# Shaping a helical minibinder against ribosomal protein uL10

The target was uL10, a protein of the large ribosomal subunit, from a member of the Patescibacteria group.

Target sequence: MVSTQKKSQVESLNNLLKEKSNFVLIKIGKTTHQSLENLRRELKKADSSLKVIKNTLFEKALNRSSAEKAVFKDLIKKFFPLREPTAVITFSEDWGAGLKSFYEFVQKEKTLSFKLALLDNALYNSEEAEKIAKLPSREELIAKTIGSMKSPINKFVYAIKYNTNKVVYILKIKSNNPSKA

The site was mostly helical, a long hydrophobic strip bordered by lysines and an arginine, with a strand and loops at one end. The starting binder had 94 residues in three helices.

Starting sequence: MNELILEIFDIEINIYEMMIRILRERIEEIRELREEIEEDEEEDEEEDEIEEELEELIEEFRESKEELQEQKREVEENPGDPEIYRQYLLAFVQ

Here is the predicted structure of the unmutated complex.
């Protein structure tokens, strides 16, 4: 007695889950149609897409796919049943740009929020997903890494300049004495 | 994700390796100067202390590098583990 339409929707979601390994579920609440379309346009720039879903049909699609991806069992156990209207945002393999794009949009449109994220086969709750979305760029992270090395680099510089200057000075004095060849 | 974490570890490890190499080169320069100047050398306590201080710093850096290499190995052996990501990347960004 399951309608052909619902079976087709579950199959579509199954195919999406097979094709896309990186996604977030978001709360769409009272978000206007215009806001969602604005979000779709921003996400498209980051090779990402948004689809409004029915929670129970998405759960069915996850269950069917869980034989192939065990993390989906953990996702269902930890977060389902979901409440409130949900959308799924799917990303490319380089999911950072799409995730950041969504986060930046949320700063302007407070009606949207994370429910969960599945990124690189790891499951994150809403708070964790927000922290991941705040991650600096690769270049910024490299700069922070170099900055965290400041203490050992300072010790190194001091050793090269201060401690060795004492020895080099003493050795130069000895070299200037009558040890001529 | 794992690739980024591993890249960050490699940057830190490479910085330590560079510093260790330069300190070793400096020690060798000092030793060569000491040998050239005094074949009938009396032990100079200050020169020995400086060499020991450099050797201690090299060992400190080697220990720090080994710890990073062990942490990097943990990431390599546990690809996609969310606890590794939380431990090494999210804490780093805070």

All structures and binding outcomes here were computed, not measured. Each mutant was built on, and compared with, the best design so far, called the baseline. Mutations always refer to the binder.

## Mutant 1

L4F + E43L + R86I likely left complex formation about unchanged, so the starting design remained the baseline. In helix 1, Phe4 extended the leucine's contact with target Leu141 to Arg138 and Ile142. Leu43 in helix 2 reached target Ile170, while Ile86 in helix 3 exchanged a salt bridge to target Glu128 for contact with Ile132. Contacts lost elsewhere may have offset these gains.

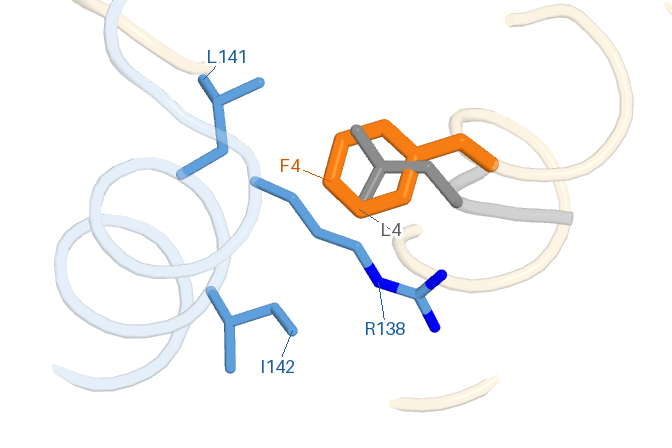
L4F beside target Arg138, Leu141 and Ile142, with the old side chain gray, the new one orange and target residues blue. Only one of the repeated predictions is pictured each time, with dashes for its possible hydrogen bonds; the text counts only contacts that most of the models share.

## Mutant 2

Swapped into the baseline, N2Y + I8L + I50V + V93A boosted predicted binding. Tyr2 grazed target Asp120, and position 8 moved from target Thr145 to the greasier Leu141 and Ile142. Val50 kept target Asn163 but traded Val167 for Lys166, and Ala93 met Lys131 as well as Leu135. No single mutation could be credited, and all four were carried forward.

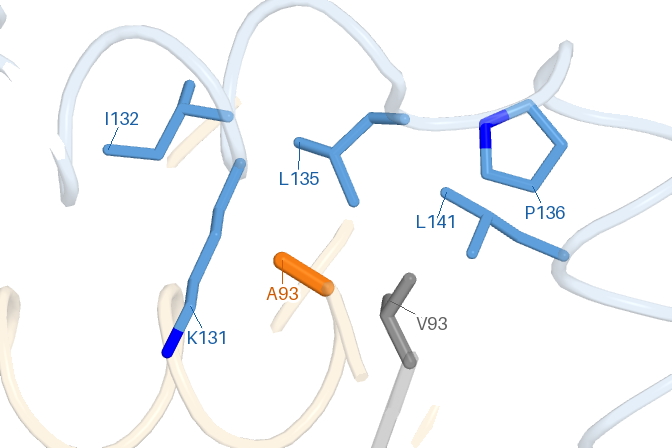
V93A with target Lys131, Ile132, Leu135, Pro136 and Leu141.

## Mutant 3

Under L4W + L23F + E47G + E53V, predicted affinity fell sharply. The complex could not be modelled reliably, so new contacts were unknown. Larger rings may have crowded target Arg138, where binder Leu4 had rested, or Phe156 and Ile160, where Leu23 had. Glycine and valine could also have destabilized helix 2.

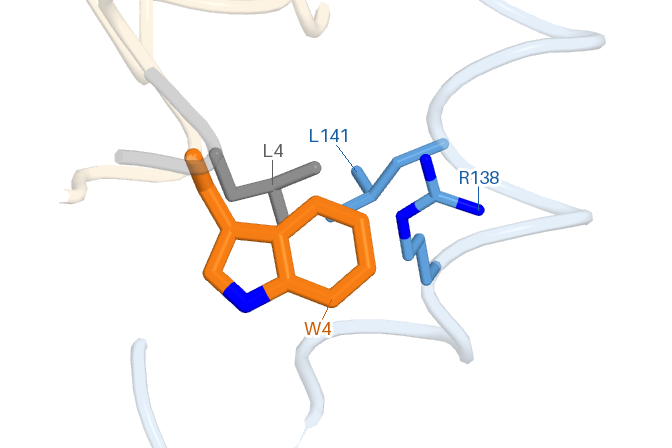
L4W laid onto the earlier design's pose, near target Arg138 and Leu141.

## Mutant 4

E43L + R86I likely favored complex formation and became the baseline. Leu43 reached target Ile170, where glutamate had made no lasting contact. Ile86 gave up the arginine's salt bridge to target Glu128 and its hydrogen bond to the Leu123 backbone, settling among Tyr124, Glu128, Lys131 and Ile132. Nonpolar burial apparently outweighed the polar bonds. The same pair had brought no gain in mutant 1, alongside L4F in a different background.

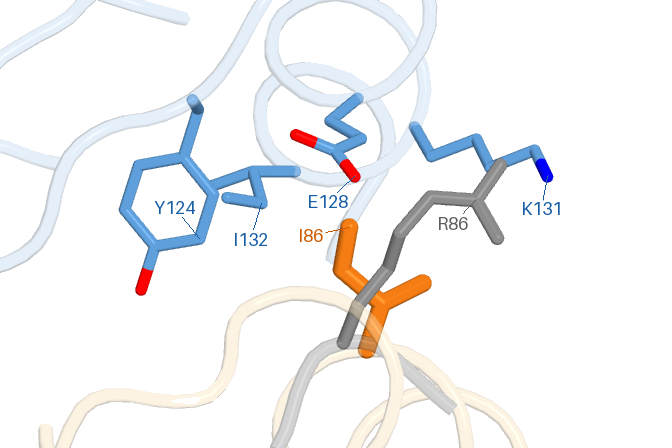
R86I among target Tyr124, Glu128, Lys131 and Ile132, with the old binder laid onto the new pose.

## Mutant 5

L43Q + E46G + I86W + L89F impaired predicted binding. Gln43 lost target Ile170, and Gly46 lost a faint contact with Lys166. Trp86 left the isoleucine's niche for target Lys131, Lys134 and Leu135, while Phe89 added Pro136 to its Leu135 contact. The binder shifted, perhaps to accommodate these bulkier rings.

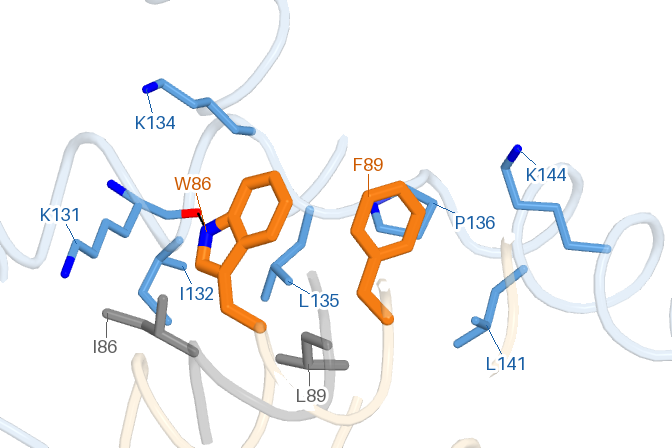
I86W and L89F near target Lys131, Lys134, Leu135 and Pro136.

## Mutant 6

With R26L + Y85L + F92L, expected affinity went down. Binder Arg26 had lain along target Ile160 and hydrogen-bonded to Thr164; leucine only brushed them and could not form that bond. Leu85 left target Ala122 and hardly reached Leu135, while Leu92 met Lys144 as well as Thr145. The missing hydrogen bond was one plausible cost.

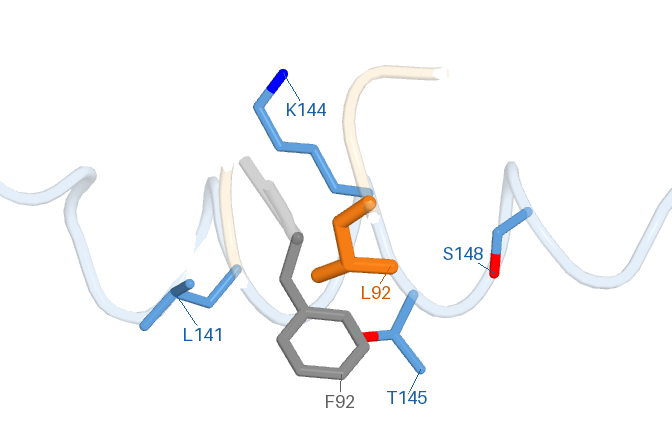
F92L near target Lys144 and Thr145, with the old binder laid onto the new pose.

## Mutant 7

I22R + Q94W likely disfavored complex formation. Arg22 still touched target Phe156, as isoleucine had, but brought a charge to a hydrophobic patch on an already basic helix, probably a poor match. The terminal Trp94 gained only a glancing contact with target Lys144.

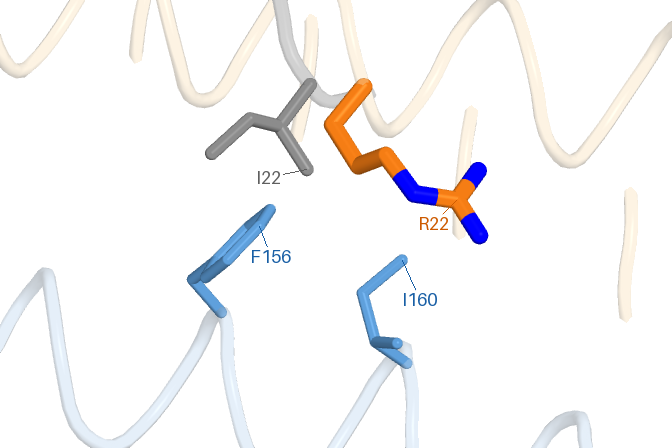
I22R beside target Phe156 and Ile160.

## Mutant 8

Placed in the baseline, E12Q + F92L weakened modelled binding. Gln12 preserved the glutamate's contacts with target Thr145 and Met149 and its hydrogen bond to Ser148. Leu92 only skimmed target Lys144 and Thr145, where phenylalanine had rested against the threonine. Looser packing or the lost negative charge could have been responsible.

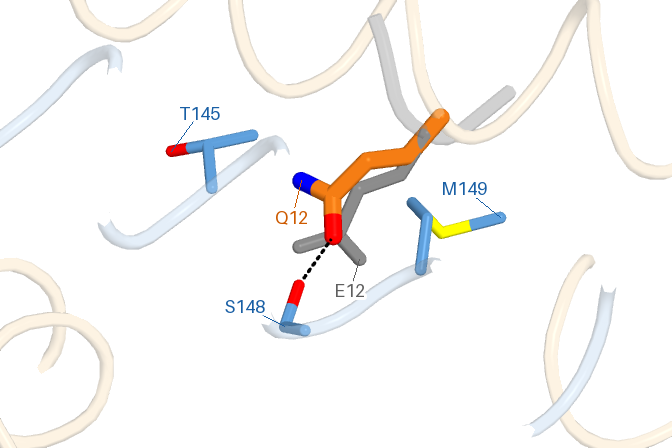
E12Q with target Thr145, Ser148 and Met149.

## Mutant 9

Under E12I + L23V, predicted affinity dropped. Ile12 kept target Thr145 and Met149 but could not hydrogen-bond to Ser148, and Val23 still met Phe156. The pose shifted, possibly because both newcomers were beta-branched and less comfortable in helix 1.

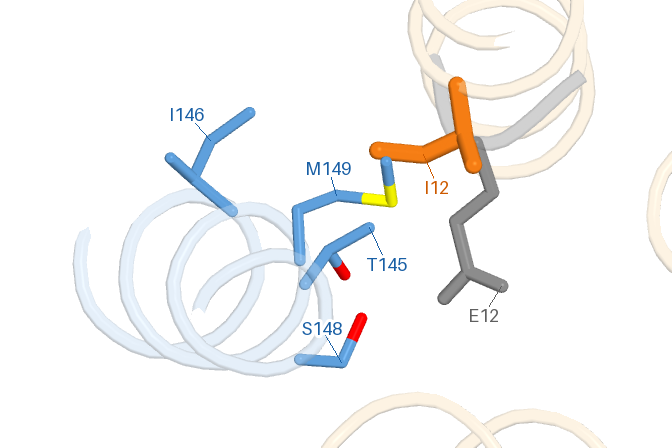
E12I near target Thr145, Ile146, Ser148 and Met149.

## Mutant 10

M19F + L43W + V50H + L90D likely hindered complex formation. Phe19 retained target Ile153 and Phe156 but lost Pro152, suggesting that flexible methionine fitted better. Asp90 lost light contacts with target Lys131 and Leu135. Trp43 spread from target Ile170 onto Lys166 and Tyr169, and His50 hydrogen-bonded to Asn163, but these additions did not rescue the mutant.

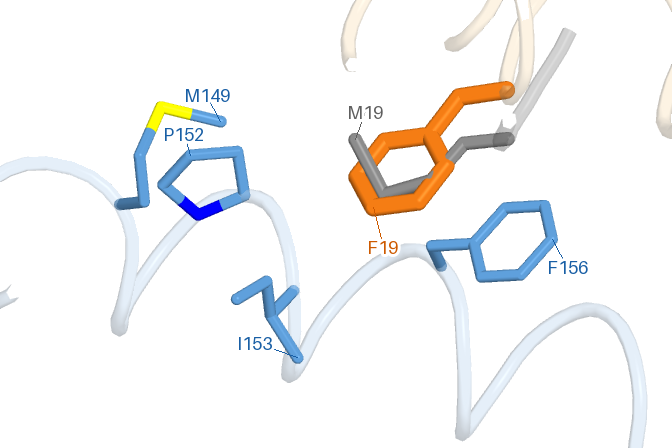
M19F among target Met149, Pro152, Ile153 and Phe156.

## Mutant 11

Introduced into the baseline, V50I + F92L reduced predicted binding. Restoring isoleucine at position 50 moved its contact from target Lys166 to Asn163, and Leu92 again made only slight contact with Lys144 and Thr145. F92L was a recurring suspect, but this pair could not isolate it.

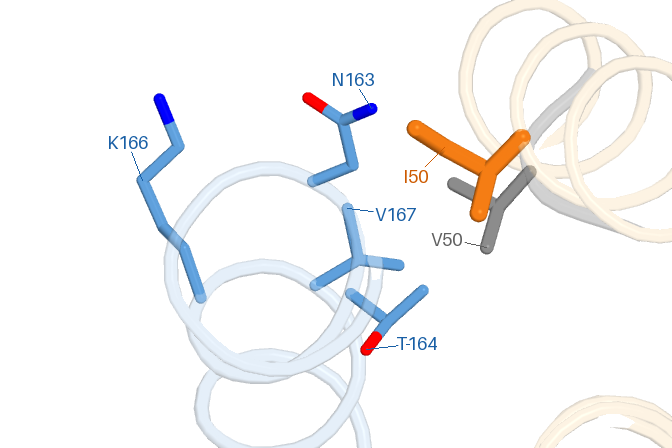
V50I near target Asn163, Thr164, Lys166 and Val167.

## Mutant 12

With L8F + L33M, computed affinity plunged. Phe8 added target Thr145 to the leucine's Leu141 and Ile142, while Met33 left Val167 for Val168, Leu171 and Lys172. Some helix 2 contacts disappeared, hinting that the larger side chains disturbed the fit, but the contacts did not explain so large a loss.

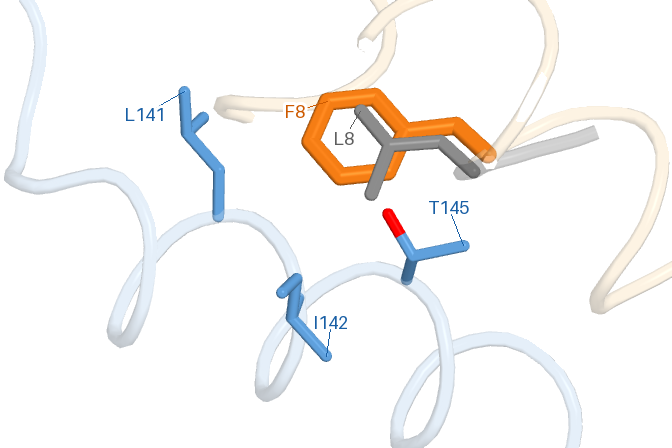
L8F against target Leu141, Ile142 and Thr145.

## Mutant 13

E12K + E47M + L89Y likely disfavored complex formation. Lys12 kept the glutamate's contacts, including the hydrogen bond to target Ser148, but reversed its charge. Met47 just reached target Val167, and Tyr89 extended from Leu135 to Pro136 and Leu141. Removing two acidic residues probably suited this lysine-rich surface poorly.

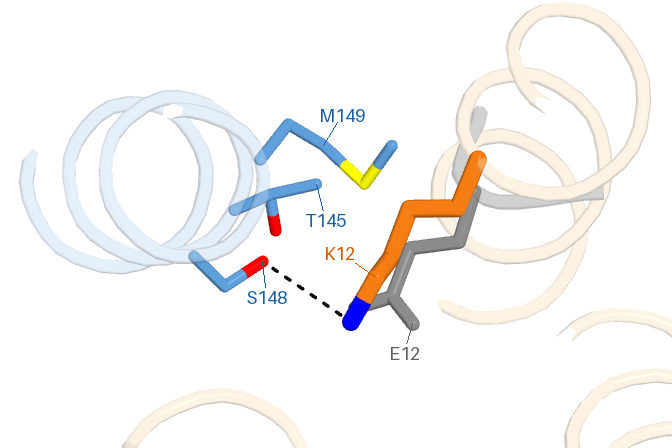
E12K with target Thr145, Ser148 and Met149.

## Mutant 14

Swapped into the baseline, E7Y + L8H + Y16I + I22K severely impaired predicted binding, and no dependable arrangement emerged. Glu7 had paired with target Arg138, Leu8 had covered Leu141 and Ile142, Tyr16 had covered Met149 and Pro152, and Ile22 had met Phe156. Altering so much of helix 1, with polar groups facing hydrophobic patches, presumably spoiled its binding face.

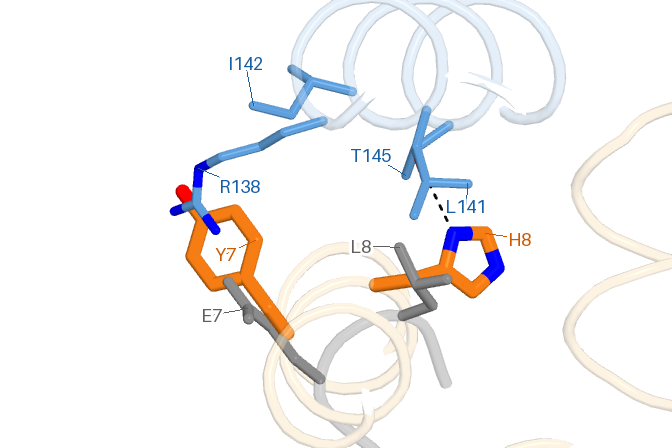
L8H and E7Y near target Arg138, Leu141, Ile142 and Thr145.

## Mutant 15

Under L89Y + F92L, expected affinity declined. Tyr89 abandoned target Leu135 for Pro136 and Lys144, while Leu92 touched Leu141 as well as Thr145. Every mutant with an aromatic residue at 89 had fared worse, suggesting that leucine suited this spot, although none tested it alone.

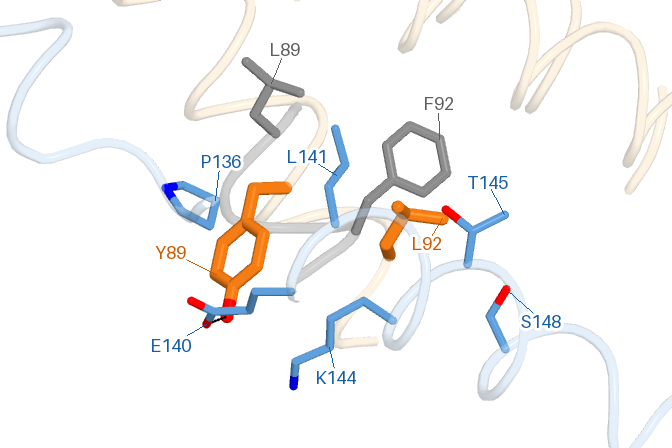
L89Y and F92L near target Pro136, Leu141, Lys144 and Thr145, with the old binder laid onto the new pose.

## Mutant 16

L4F + L8I + L43D likely favored complex formation and was adopted. Phe4 covered target Leu141 and Ile142 as well as Arg138, while the restored Ile8 moved off Leu141 to lie against Ile142 and Thr145. The two plausibly shared this patch better. Asp43 gave up target Ile170 and sat loosely near the oppositely charged Lys174. Binder Glu7 lost its salt bridge and Ile11 its contacts, as in several weaker mutants, so neither seemed essential.

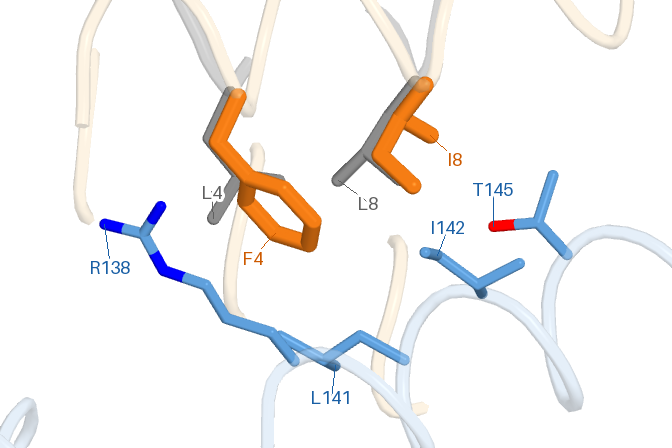
L8I and L4F beside target Arg138, Leu141, Ile142 and Thr145.

## What the target wanted

Mutant 16 was the best design overall, predicted to bind far better than the start. Its net mutations were N2Y + L4F + E43D + I50V + R86I + V93A.

Final sequence: MYEFILEIFDIEINIYEMMIRILRERIEEIRELREEIEEDEEDDEEEDEVEEELEELIEEFRESKEELQEQKREVEENPGDPEIYIQYLLAFAQ

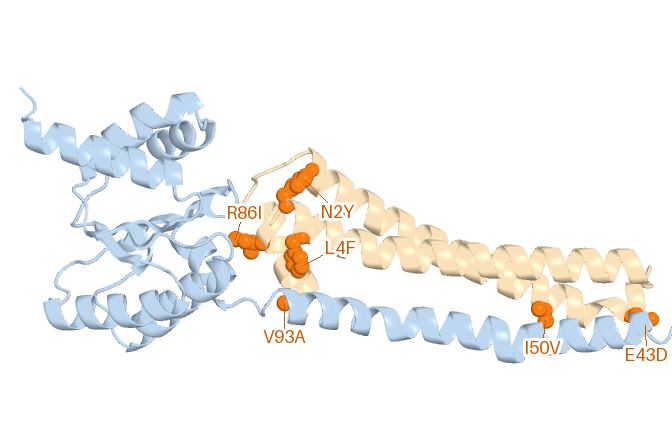
The final complex, with the target pale blue, the binder pale orange and side chains that differ from the start as orange spheres.

The predictions favored a hydrophobic face on binder helix 1: Phe4 and Ile8 around target Ile142, then Ile15, Tyr16, Met19, Ile22 and Leu23 along target Met149 to Ile160, and Leu33 and Ile37 at target Leu171. In helix 3, they favored aliphatic Ile86 beside target Tyr124 and Ile132, and Leu89 at target Leu135. Small residues sufficed at binder positions 50 and 93.

The preferred designs also kept polar partners: binder Glu12 near target Ser148, Arg26 bonded to target Thr164, and Glu47 and Glu60 paired with target Lys174 and Lys155.

Because mutations always came in groups, the warnings remained inferences. The predictions argued against aromatic residues at binder positions 8, 19, 86 and 89, positive charge at 22, replacing Glu12, shrinking Phe92, and glycine in helix 2.